User: The target is a Sel1 repeat family protein from Linnemannia schmuckeri: MDLVQTIISASHGDKNAQVAVGDMYRDDKGVPQDYQAAMDWYLKAAEQGHADSHYNIGVLYDYGRAQHWGAYDYDHGVSQDYTKAAEWYTKTADQGYELAKKALEDLKKPKPGVAVE

The starting binder is this nanobody: DVQLVESGGGLVQPGGSLRLSCAASGDIFDIPRMGWYRQAPGKQRELVATINSEGSTRYADSVKGRFTISRDNAKNTVYLQMNSLRPEDTAVYYCNAIVRVGRYAWDPYWGQGTLVTVSS

This is the structural model for those sequences.
């Protein structure tokens, strides 16, 4: 089964599989949605130098789930934190990752759905 | 670039129905998750419903049994069927999508919103 095989590969240290398991938790794919679990798996891949994982961690902090995506998020996990988002984006932007460079520039602009007075 | 375009908002009487649509276009690898959020005057934006690429759905308690989310993966389009509408459903409704924009990278996108007014 794709889900079971992906988890096995991720547990054995395959960093692309670790990203895929993180995505499954982000997307409620075969597991209940859990952004903290997604963060934990992205962190494992990031420890192995996975540039996309640095960016994905940045996105999680940039948008935060518990505050902006509504009461259905079952994780208690990733609060919005623009400072941490910038830190994670910077780790991969300094190595030429274009999405992270753009995200750092976009942090200077309002995001849809971020703030209501 | 990815663009989300909503349609289907408008004025309706209490108890009425509306169907919202949102089409995604642009450089899209796939769209793991699409959804609808709403923002009433003076309130924070809140989740209404989401649907992943496998068809699994989730709803706000306030809309369960009245609203139905669905998607057409071939058209990259998400729908919200809103039945038994109430004045408290009045809000700007925003389409949202998590879009894969790289091999392992994703980003959320938002539409500009469509106004739904439920009033006598």
């Amino acid at each position: 089964m794709d889900l079971v095989q992906t988890i096995i590969s991720a547990s054995h240290g395959d960093k692309n599989a670790q990203v895929a398991v993180g995505d499954m938790y982000r997307d409620d794919k075969g597991v209940p949605q859990d952004y903290q679990a997604a963060m934990d798996w992205y962190l494992k891949a990031a420890e192995q130098g996975h540039a996309d994982s640095h960016y994905n961690i940045g996105v999680l902090y940039d948008y935060g789930r518990a505050q902006h995506w509504g009461a259905y998020d079952y994780d208690h996990g990733v609060s919005q934190d623009y400072t941490k988002a910038a830190e994670w984006y910077t780790k991969t932007a300094d190595q030429g990752y274009e999405l992270a460079k753009k995200a750092l520039e976009d942090l200077k602009k309002p995001k849809p759905g971020v703030a209501v007075e | 670039d990815v663009q989300l375009v909503e349609s289907g908002g408008g004025l309706v009487q209490p108890g009425g129905s509306l169907r919202l649509s949102c089409a995604a276009s642009g450089d899209i690898f796939d769209i793991p998750r699409m959804g609808w959020y709403r923002q009433a005057p003076g309130k924070q934006r809140e989740l209404v419903a989401t649907i992943n690429s496998e068809g699994s759905t989730r709803y706000a308690d306030s809309v369960k049994g009245r609203f139905t989310i669905s998607r057409d993966n071939a058209k990259n389009t998400v729908y919200l069927q809103m039945n038994s509408l109430r004045p408290e459903d009045t809000a700007v409704y925003y389409c949202n999508a998590i879009v894969r924009v790289g091999r392992y990278a994703w980003d959320p996108y938002w539409g500009q919103g469509t106004l739904v007014t439920v009033s006598s």

Expert: All structures and outcomes here are computed predictions, with no experimental confirmation.

User: How do the binder mutations N52Y and Y59L compare with the starting design?

Expert: Both sit in CDR2, with unknown contacts because the starting design has no reliable pose. The mutant probably underperforms it. Its own placement is also uncertain, so no contact explains the loss, and the starting design remains the incumbent.

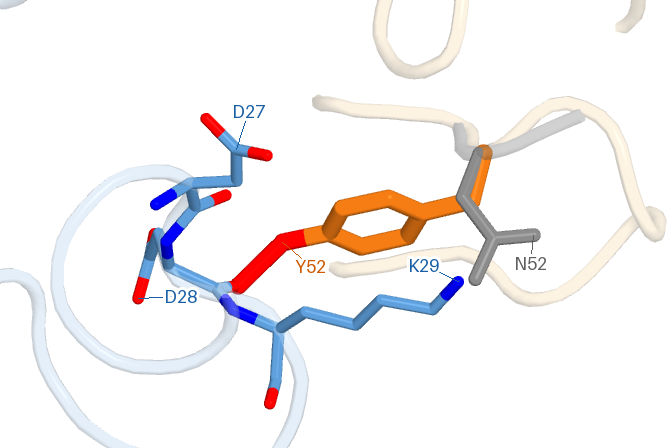
N52Y near target D27, D28 and K29, with the old binder overlaid on the new pose, the old side chain gray, the new one orange and target residues blue. Dashes in these pictures mark polar contacts in a single prediction; the description keeps to bonds found in a majority of the models.

User: In which direction do R58L and D107E push binding?

Expert: Neither R58 in CDR2 nor D107 in CDR3 has an identifiable partner. The predicted direction is downward. The mutant removes a positive charge and lengthens an acidic side chain, but without a dependable pose I cannot say which matters.

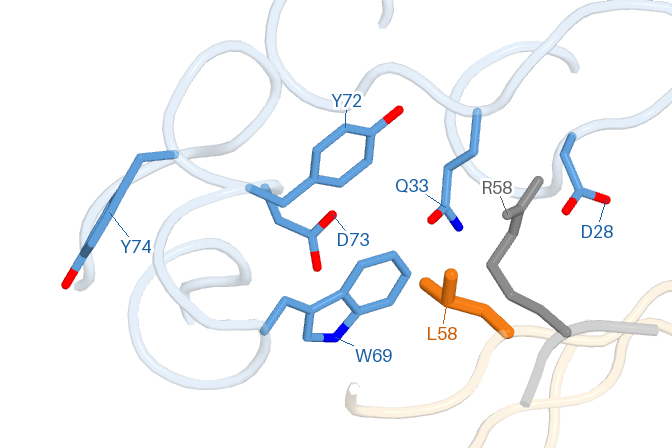
R58L with target D28, Q33, W69, Y72, D73 and Y74.

User: Where does the mutant with R58I and P108S stand relative to the incumbent?

Expert: The contacts of R58 and of P108 in CDR3 are unresolved. The mutant is predicted to fall behind, still without a clear pose. Both mutants that make position 58 hydrophobic lose ground, hinting that arginine is useful, although each carries a second mutation.

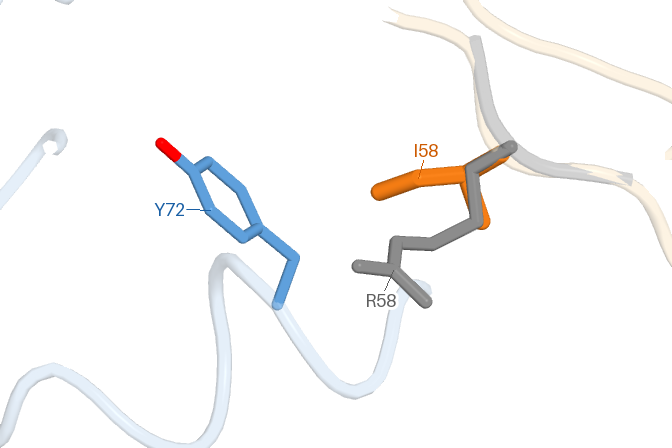
R58I near target Y72, with the old binder overlaid on the new pose.

User: Would you rate N52M as positive, negative or null for affinity?

Expert: N52 has no established partner in the incumbent. The predicted effect is negative. The mutant cannot be placed reliably, but this single mutation suggests that a short polar amide suits the position better than a long hydrophobic side chain.

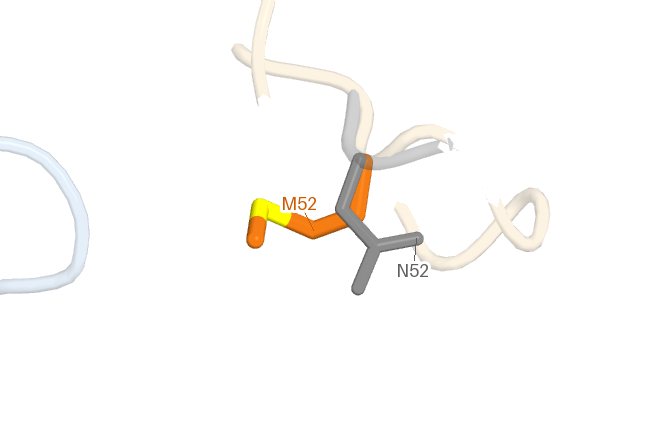
N52M, with the old binder overlaid on the new pose and no target residue near enough to draw.

User: Would P108R make a stronger or weaker binder?

Expert: What P108 touches is still unknown. The prediction is neither: binding is comparable, and the incumbent stays. Exchanging a rigid ring for a long, positively charged side chain leaves the pose unsettled.

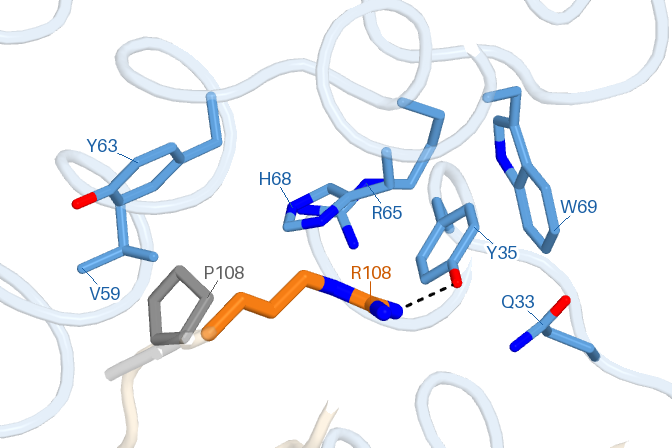
P108R among target residues including Y35, V59, Y63 and W69.

User: I only have budget for mutants that improve binding. Does Y104F with W106G qualify?

Expert: Neither CDR3 aromatic has contacts I can trust. The pair does not qualify, as predicted binding goes down. No clear pose emerges, though glycine removes a large hydrophobic surface and may loosen the loop. The lost hydroxyl at 104 could also contribute.

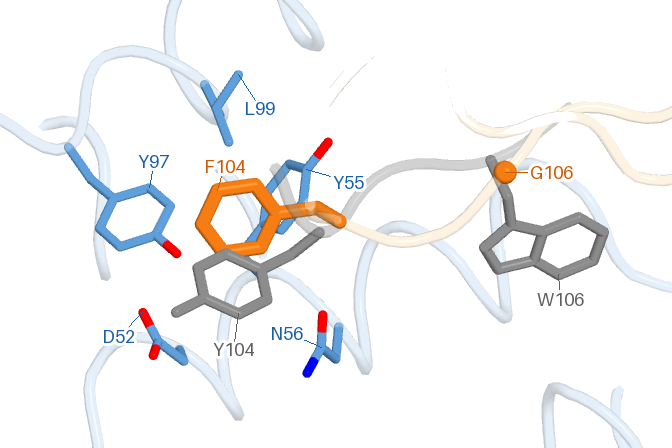
W106G and Y104F near target D52, Y55, N56, Y97 and L99, with the old binder overlaid on the new pose.

User: How does D107N compare with the incumbent?

Expert: D107 has no defined contacts. The mutant probably outperforms the starting design and becomes the incumbent. A confident pose now appears, with N107 brushing target Y55, V59 and Y63. A neutral amide is plausibly easier to hold beside this largely hydrophobic patch than a similarly sized carboxylate, which is costly to withdraw from water.

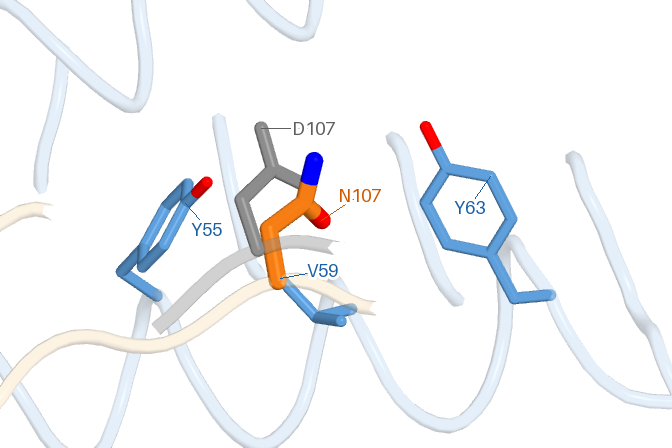
D107N with target Y55, V59 and Y63.

User: With D107N carried forward, which way does N52L push binding?

Expert: N52 lightly touches target D27, D28 and K29. Predicted binding moves sharply downward, and the pose becomes unreliable. Leucine is close to asparagine in size, but its side chain cannot hydrogen bond. As with methionine, a hydrophobic group probably suits this charged stretch poorly.

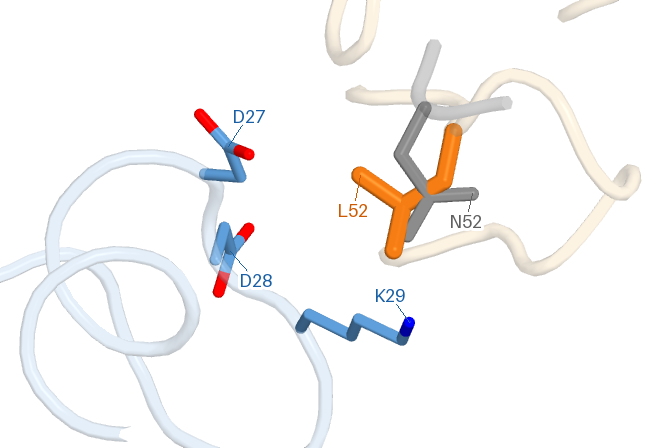
N52L with target D27, D28 and K29.

User: Where do Y104Q and W106P together leave the binder?

Expert: Y104 rests against target N16, V19, H50 and D52. W106 lies against target R26, N56, V59 and L60 and hydrogen bonds to Y42, and both binder residues form backbone hydrogen bonds to target N56.

The mutant is predicted to land far behind the incumbent, with no dependable pose. Removing both aromatics probably strips away much of the packing, and proline also restricts the backbone and lacks an amide hydrogen to donate.

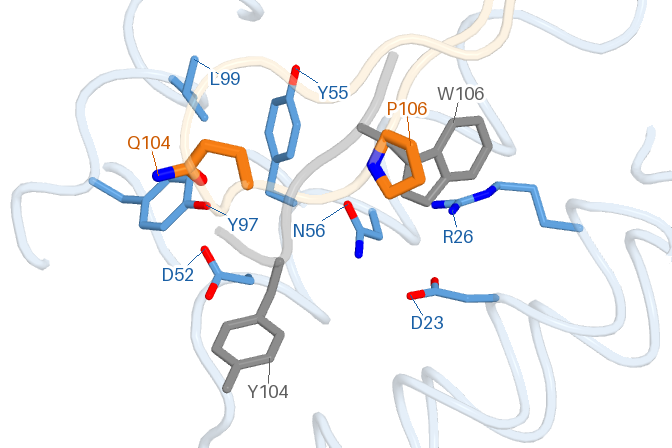
W106P and Y104Q overlaid on the earlier pose, near target residues including R26, D52, Y55 and N56.

User: Is A105Y positive, negative or null for affinity?

Expert: A105, between the CDR3 aromatics, sits against target Y55. The computed effect is strongly negative, and the binder loses its defined placement. There may be room here for a methyl group but not for a tyrosine ring.

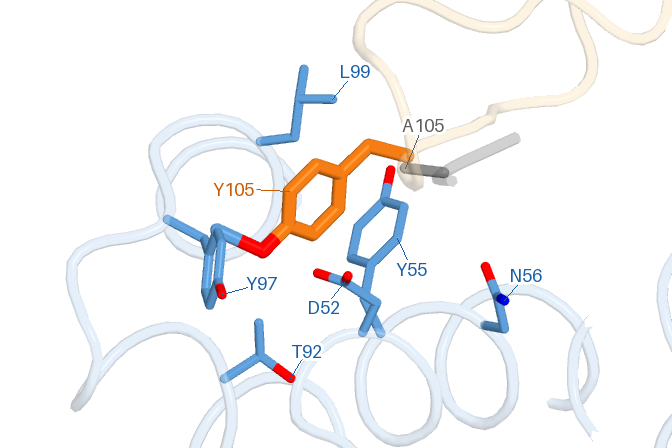
A105Y among target residues including D52, Y55, N56 and Y97.

User: Would I98V with P108N give a stronger or weaker binder?

Expert: In CDR3, I98 leans on target R26, and P108 on target V59 and Y63. The binder is expected to be weaker, and its new contacts are uncertain. Valine shortens a hydrophobic side chain, while asparagine adds polarity and backbone freedom, so either could undermine the packing.

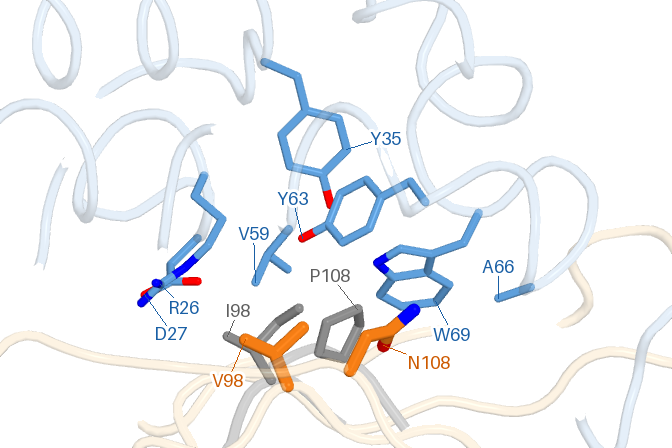
P108N and I98V with target residues including R26, Y35, V59 and Y63.

User: Does V101L with W106F earn a place in my budget?

Expert: V101 in CDR3 contacts target L99, while W106 covers target R26, N56, V59 and L60 and hydrogen bonds to Y42. The pair qualifies: predicted binding goes up, and both mutations join D107N in the incumbent.

L101 still meets target L99. F106 keeps the earlier packing and the backbone bond to target N56, and now packs against Y42 instead of hydrogen bonding to it. That bond appears dispensable. The smaller ring may fit better, or leucine may reach its partner better, but their shares cannot be separated.

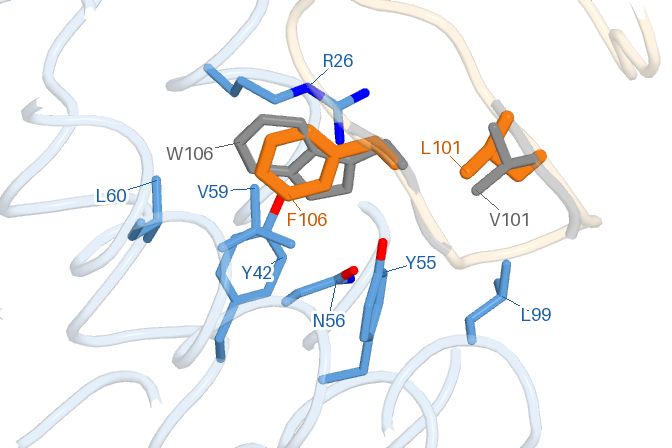
W106F and V101L with target R26, Y42, Y55, N56, V59, L60 and L99.

User: How do R33V and N107V fare against this incumbent?

Expert: R33 in CDR1 grazes target R26, D27, Q33, Y35 and Y74, and N107 just reaches target Y55 and V59. The mutant probably underperforms by a wide margin, and its pose is unresolved. Light contact evidently need not mean free substitution: the polar groups may matter, or branched valines may distort the loops.

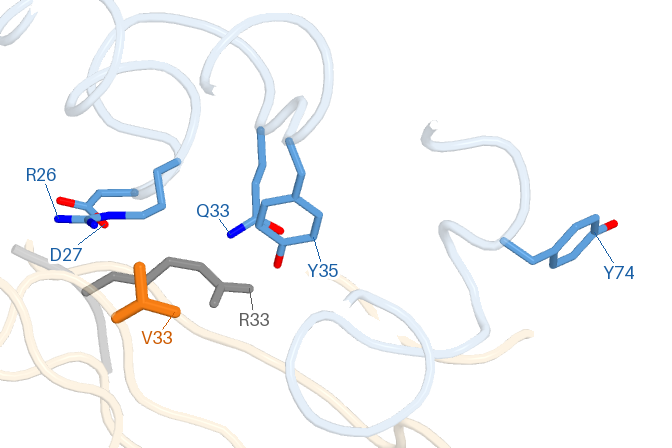
R33V with target R26, D27, Q33, Y35 and Y74.

User: In which direction do R33T and E54Y move binding?

Expert: R33 has those same glancing contacts, and E54 in CDR2 lies against target K29 in a salt bridge. Modelled binding drops steeply, leaving no trustworthy pose. Tyrosine cannot replace the charge pairing, but losing R33, as in the previous mutant, could also be responsible.

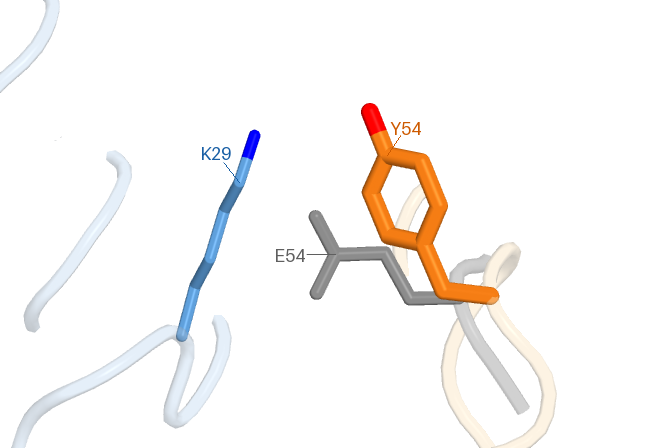
E54Y overlaid on the earlier pose, beside target K29.

User: Where does Y104R with N107F stand?

Expert: Y104 packs against target N16, V19, H50 and D52, with its backbone bonded to N56, and N107 skims target Y55 and V59. The prediction puts this mutant far behind the incumbent, without a settled pose. Arginine may be a poor substitute for the flat ring, or phenylalanine may crowd position 107.

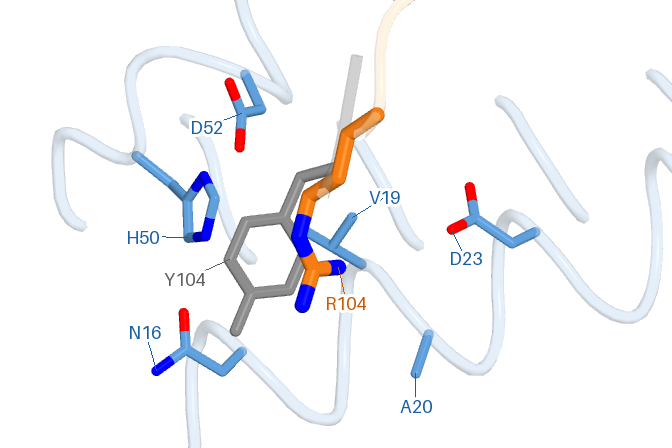
Y104R with target N16, V19, A20, D23, H50 and D52.

User: How would you rate N107F alone for affinity?

Expert: N107 makes only slight contact with target Y55 and V59. The predicted effect is strongly negative, and the new contacts cannot be assigned. Despite the hydrophobic neighbours, a large ring probably does not fit the space or the loop's shape. This mutation could account for the previous loss by itself, so the effect of Y104R remains unknown.

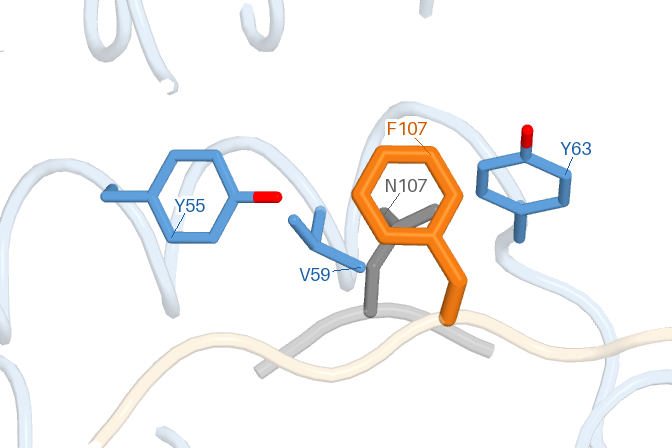
N107F with target Y55, V59 and Y63.

User: Is the binder stronger or weaker with L101I and P108N?

Expert: L101 touches target L99, and P108 rests on target V59 and Y63. Expected binding is comparable, so the incumbent stays. The pose shifts, with I101 still against target L99. N108 packs against target Y63 and forms a backbone hydrogen bond to it, and binder F106 gains a backbone bond to target Y55. These bonds may offset the lost contact between position 108 and target V59.

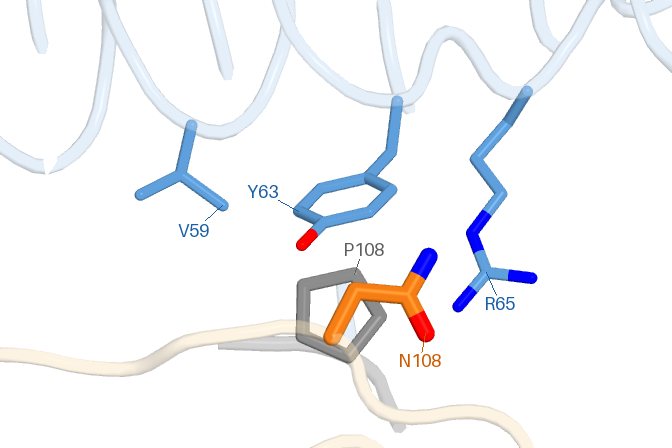
P108N with target V59, Y63 and R65.

User: Does L101I with F106L qualify for my budget?

Expert: L101 meets target L99, and F106 nestles among target R26, Y42, N56, V59 and L60. The pair does not qualify: predicted binding falls sharply, and the pose becomes uncertain. Since the previous mutant tolerates L101I, suspicion falls on F106L, though it is not isolated. Leucine is hydrophobic but may lack the broad, flat face needed here.

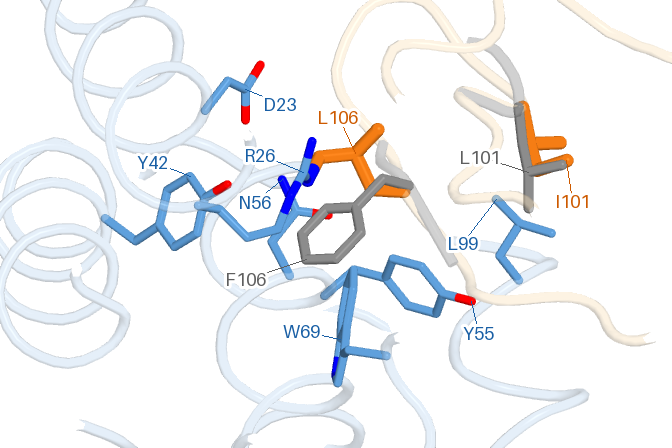
F106L and L101I with target residues including R26, Y42, N56 and L99.

User: How do S53D and P108F compare with the incumbent?

Expert: S53 in CDR2 has no consistent partner, and P108 sits against target V59 and Y63. The mutant probably outperforms the incumbent by a large margin and replaces it.

D53 forms a salt bridge with target K29, while binder E54 loses its own. F108 spans target Y35, V59, L60 and Y63. Elsewhere, binder N52 gains a hydrogen bond to the backbone of target D27, F106 gains a backbone bond to target Y55, and N107 settles against target V59. The ring plausibly fills a hydrophobic patch that proline only partly covers, while aspartate may draw CDR2 into place. Neither mutation can take the credit alone.

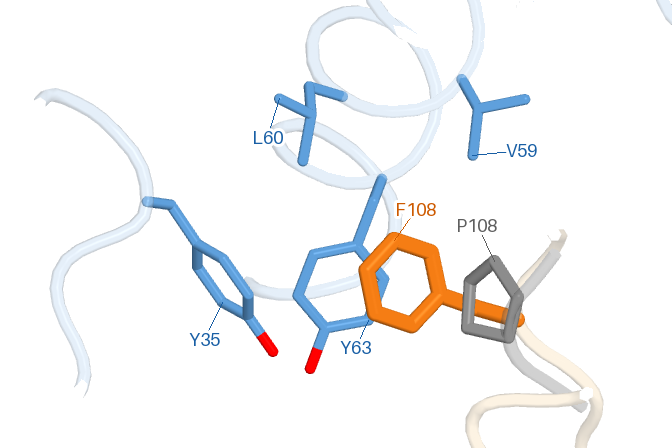
P108F with target Y35, V59, L60 and Y63.

User: Which design is best overall?

Expert: The best carries S53D, V101L, W106F, D107N and P108F. It has a confidently modelled interface and is predicted to bind far better than the start.

Its sequence is: DVQLVESGGGLVQPGGSLRLSCAASGDIFDIPRMGWYRQAPGKQRELVATINDEGSTRYADSVKGRFTISRDNAKNTVYLQMNSLRPEDTAVYYCNAIVRLGRYAFNFYWGQGTLVTVSS

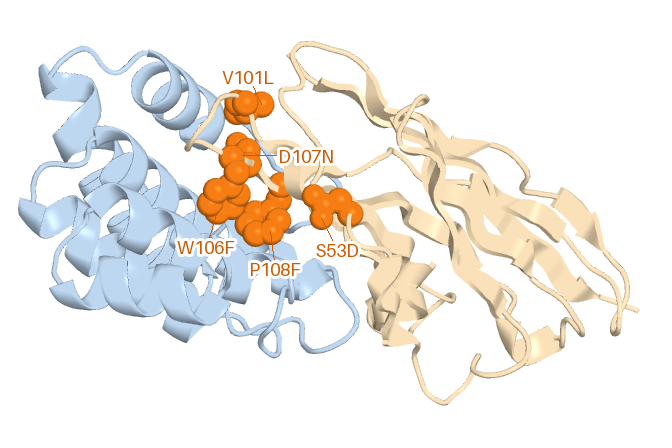
The final complex, with the target pale blue, the binder pale orange and side chains that differ from the start as orange spheres.

User: What does this target want from a binder?

Expert: The predictions favor an aromatic CDR3 laid across the target's helices. Binder Y104 covers target N16, V19, H50 and D52, F106 sits among target R26, Y42, V59 and L60, and F108 extends the packing to target Y35 and Y63. The loop's backbone bonds to target Y55 and N56. Between the rings, the favored residues are a small alanine at 105 and a compact, neutral asparagine at 107. Aliphatic I98 and L101 meet target R26 and L99 respectively, and framework R45 and W110 rest on target W69.

In CDR2, the predictions favor polar and charged side chains: N52 bonds to the backbone of target D27 and D28, D53 pairs with target K29, and R58 pairs with target D28.

They argue against hydrophobic replacements at 52, large rings at 105 or 107, and negative charge at 107. Less certainly, since the evidence comes from paired mutations, they also discourage giving up R33, R58 or the aromatic ring at 106.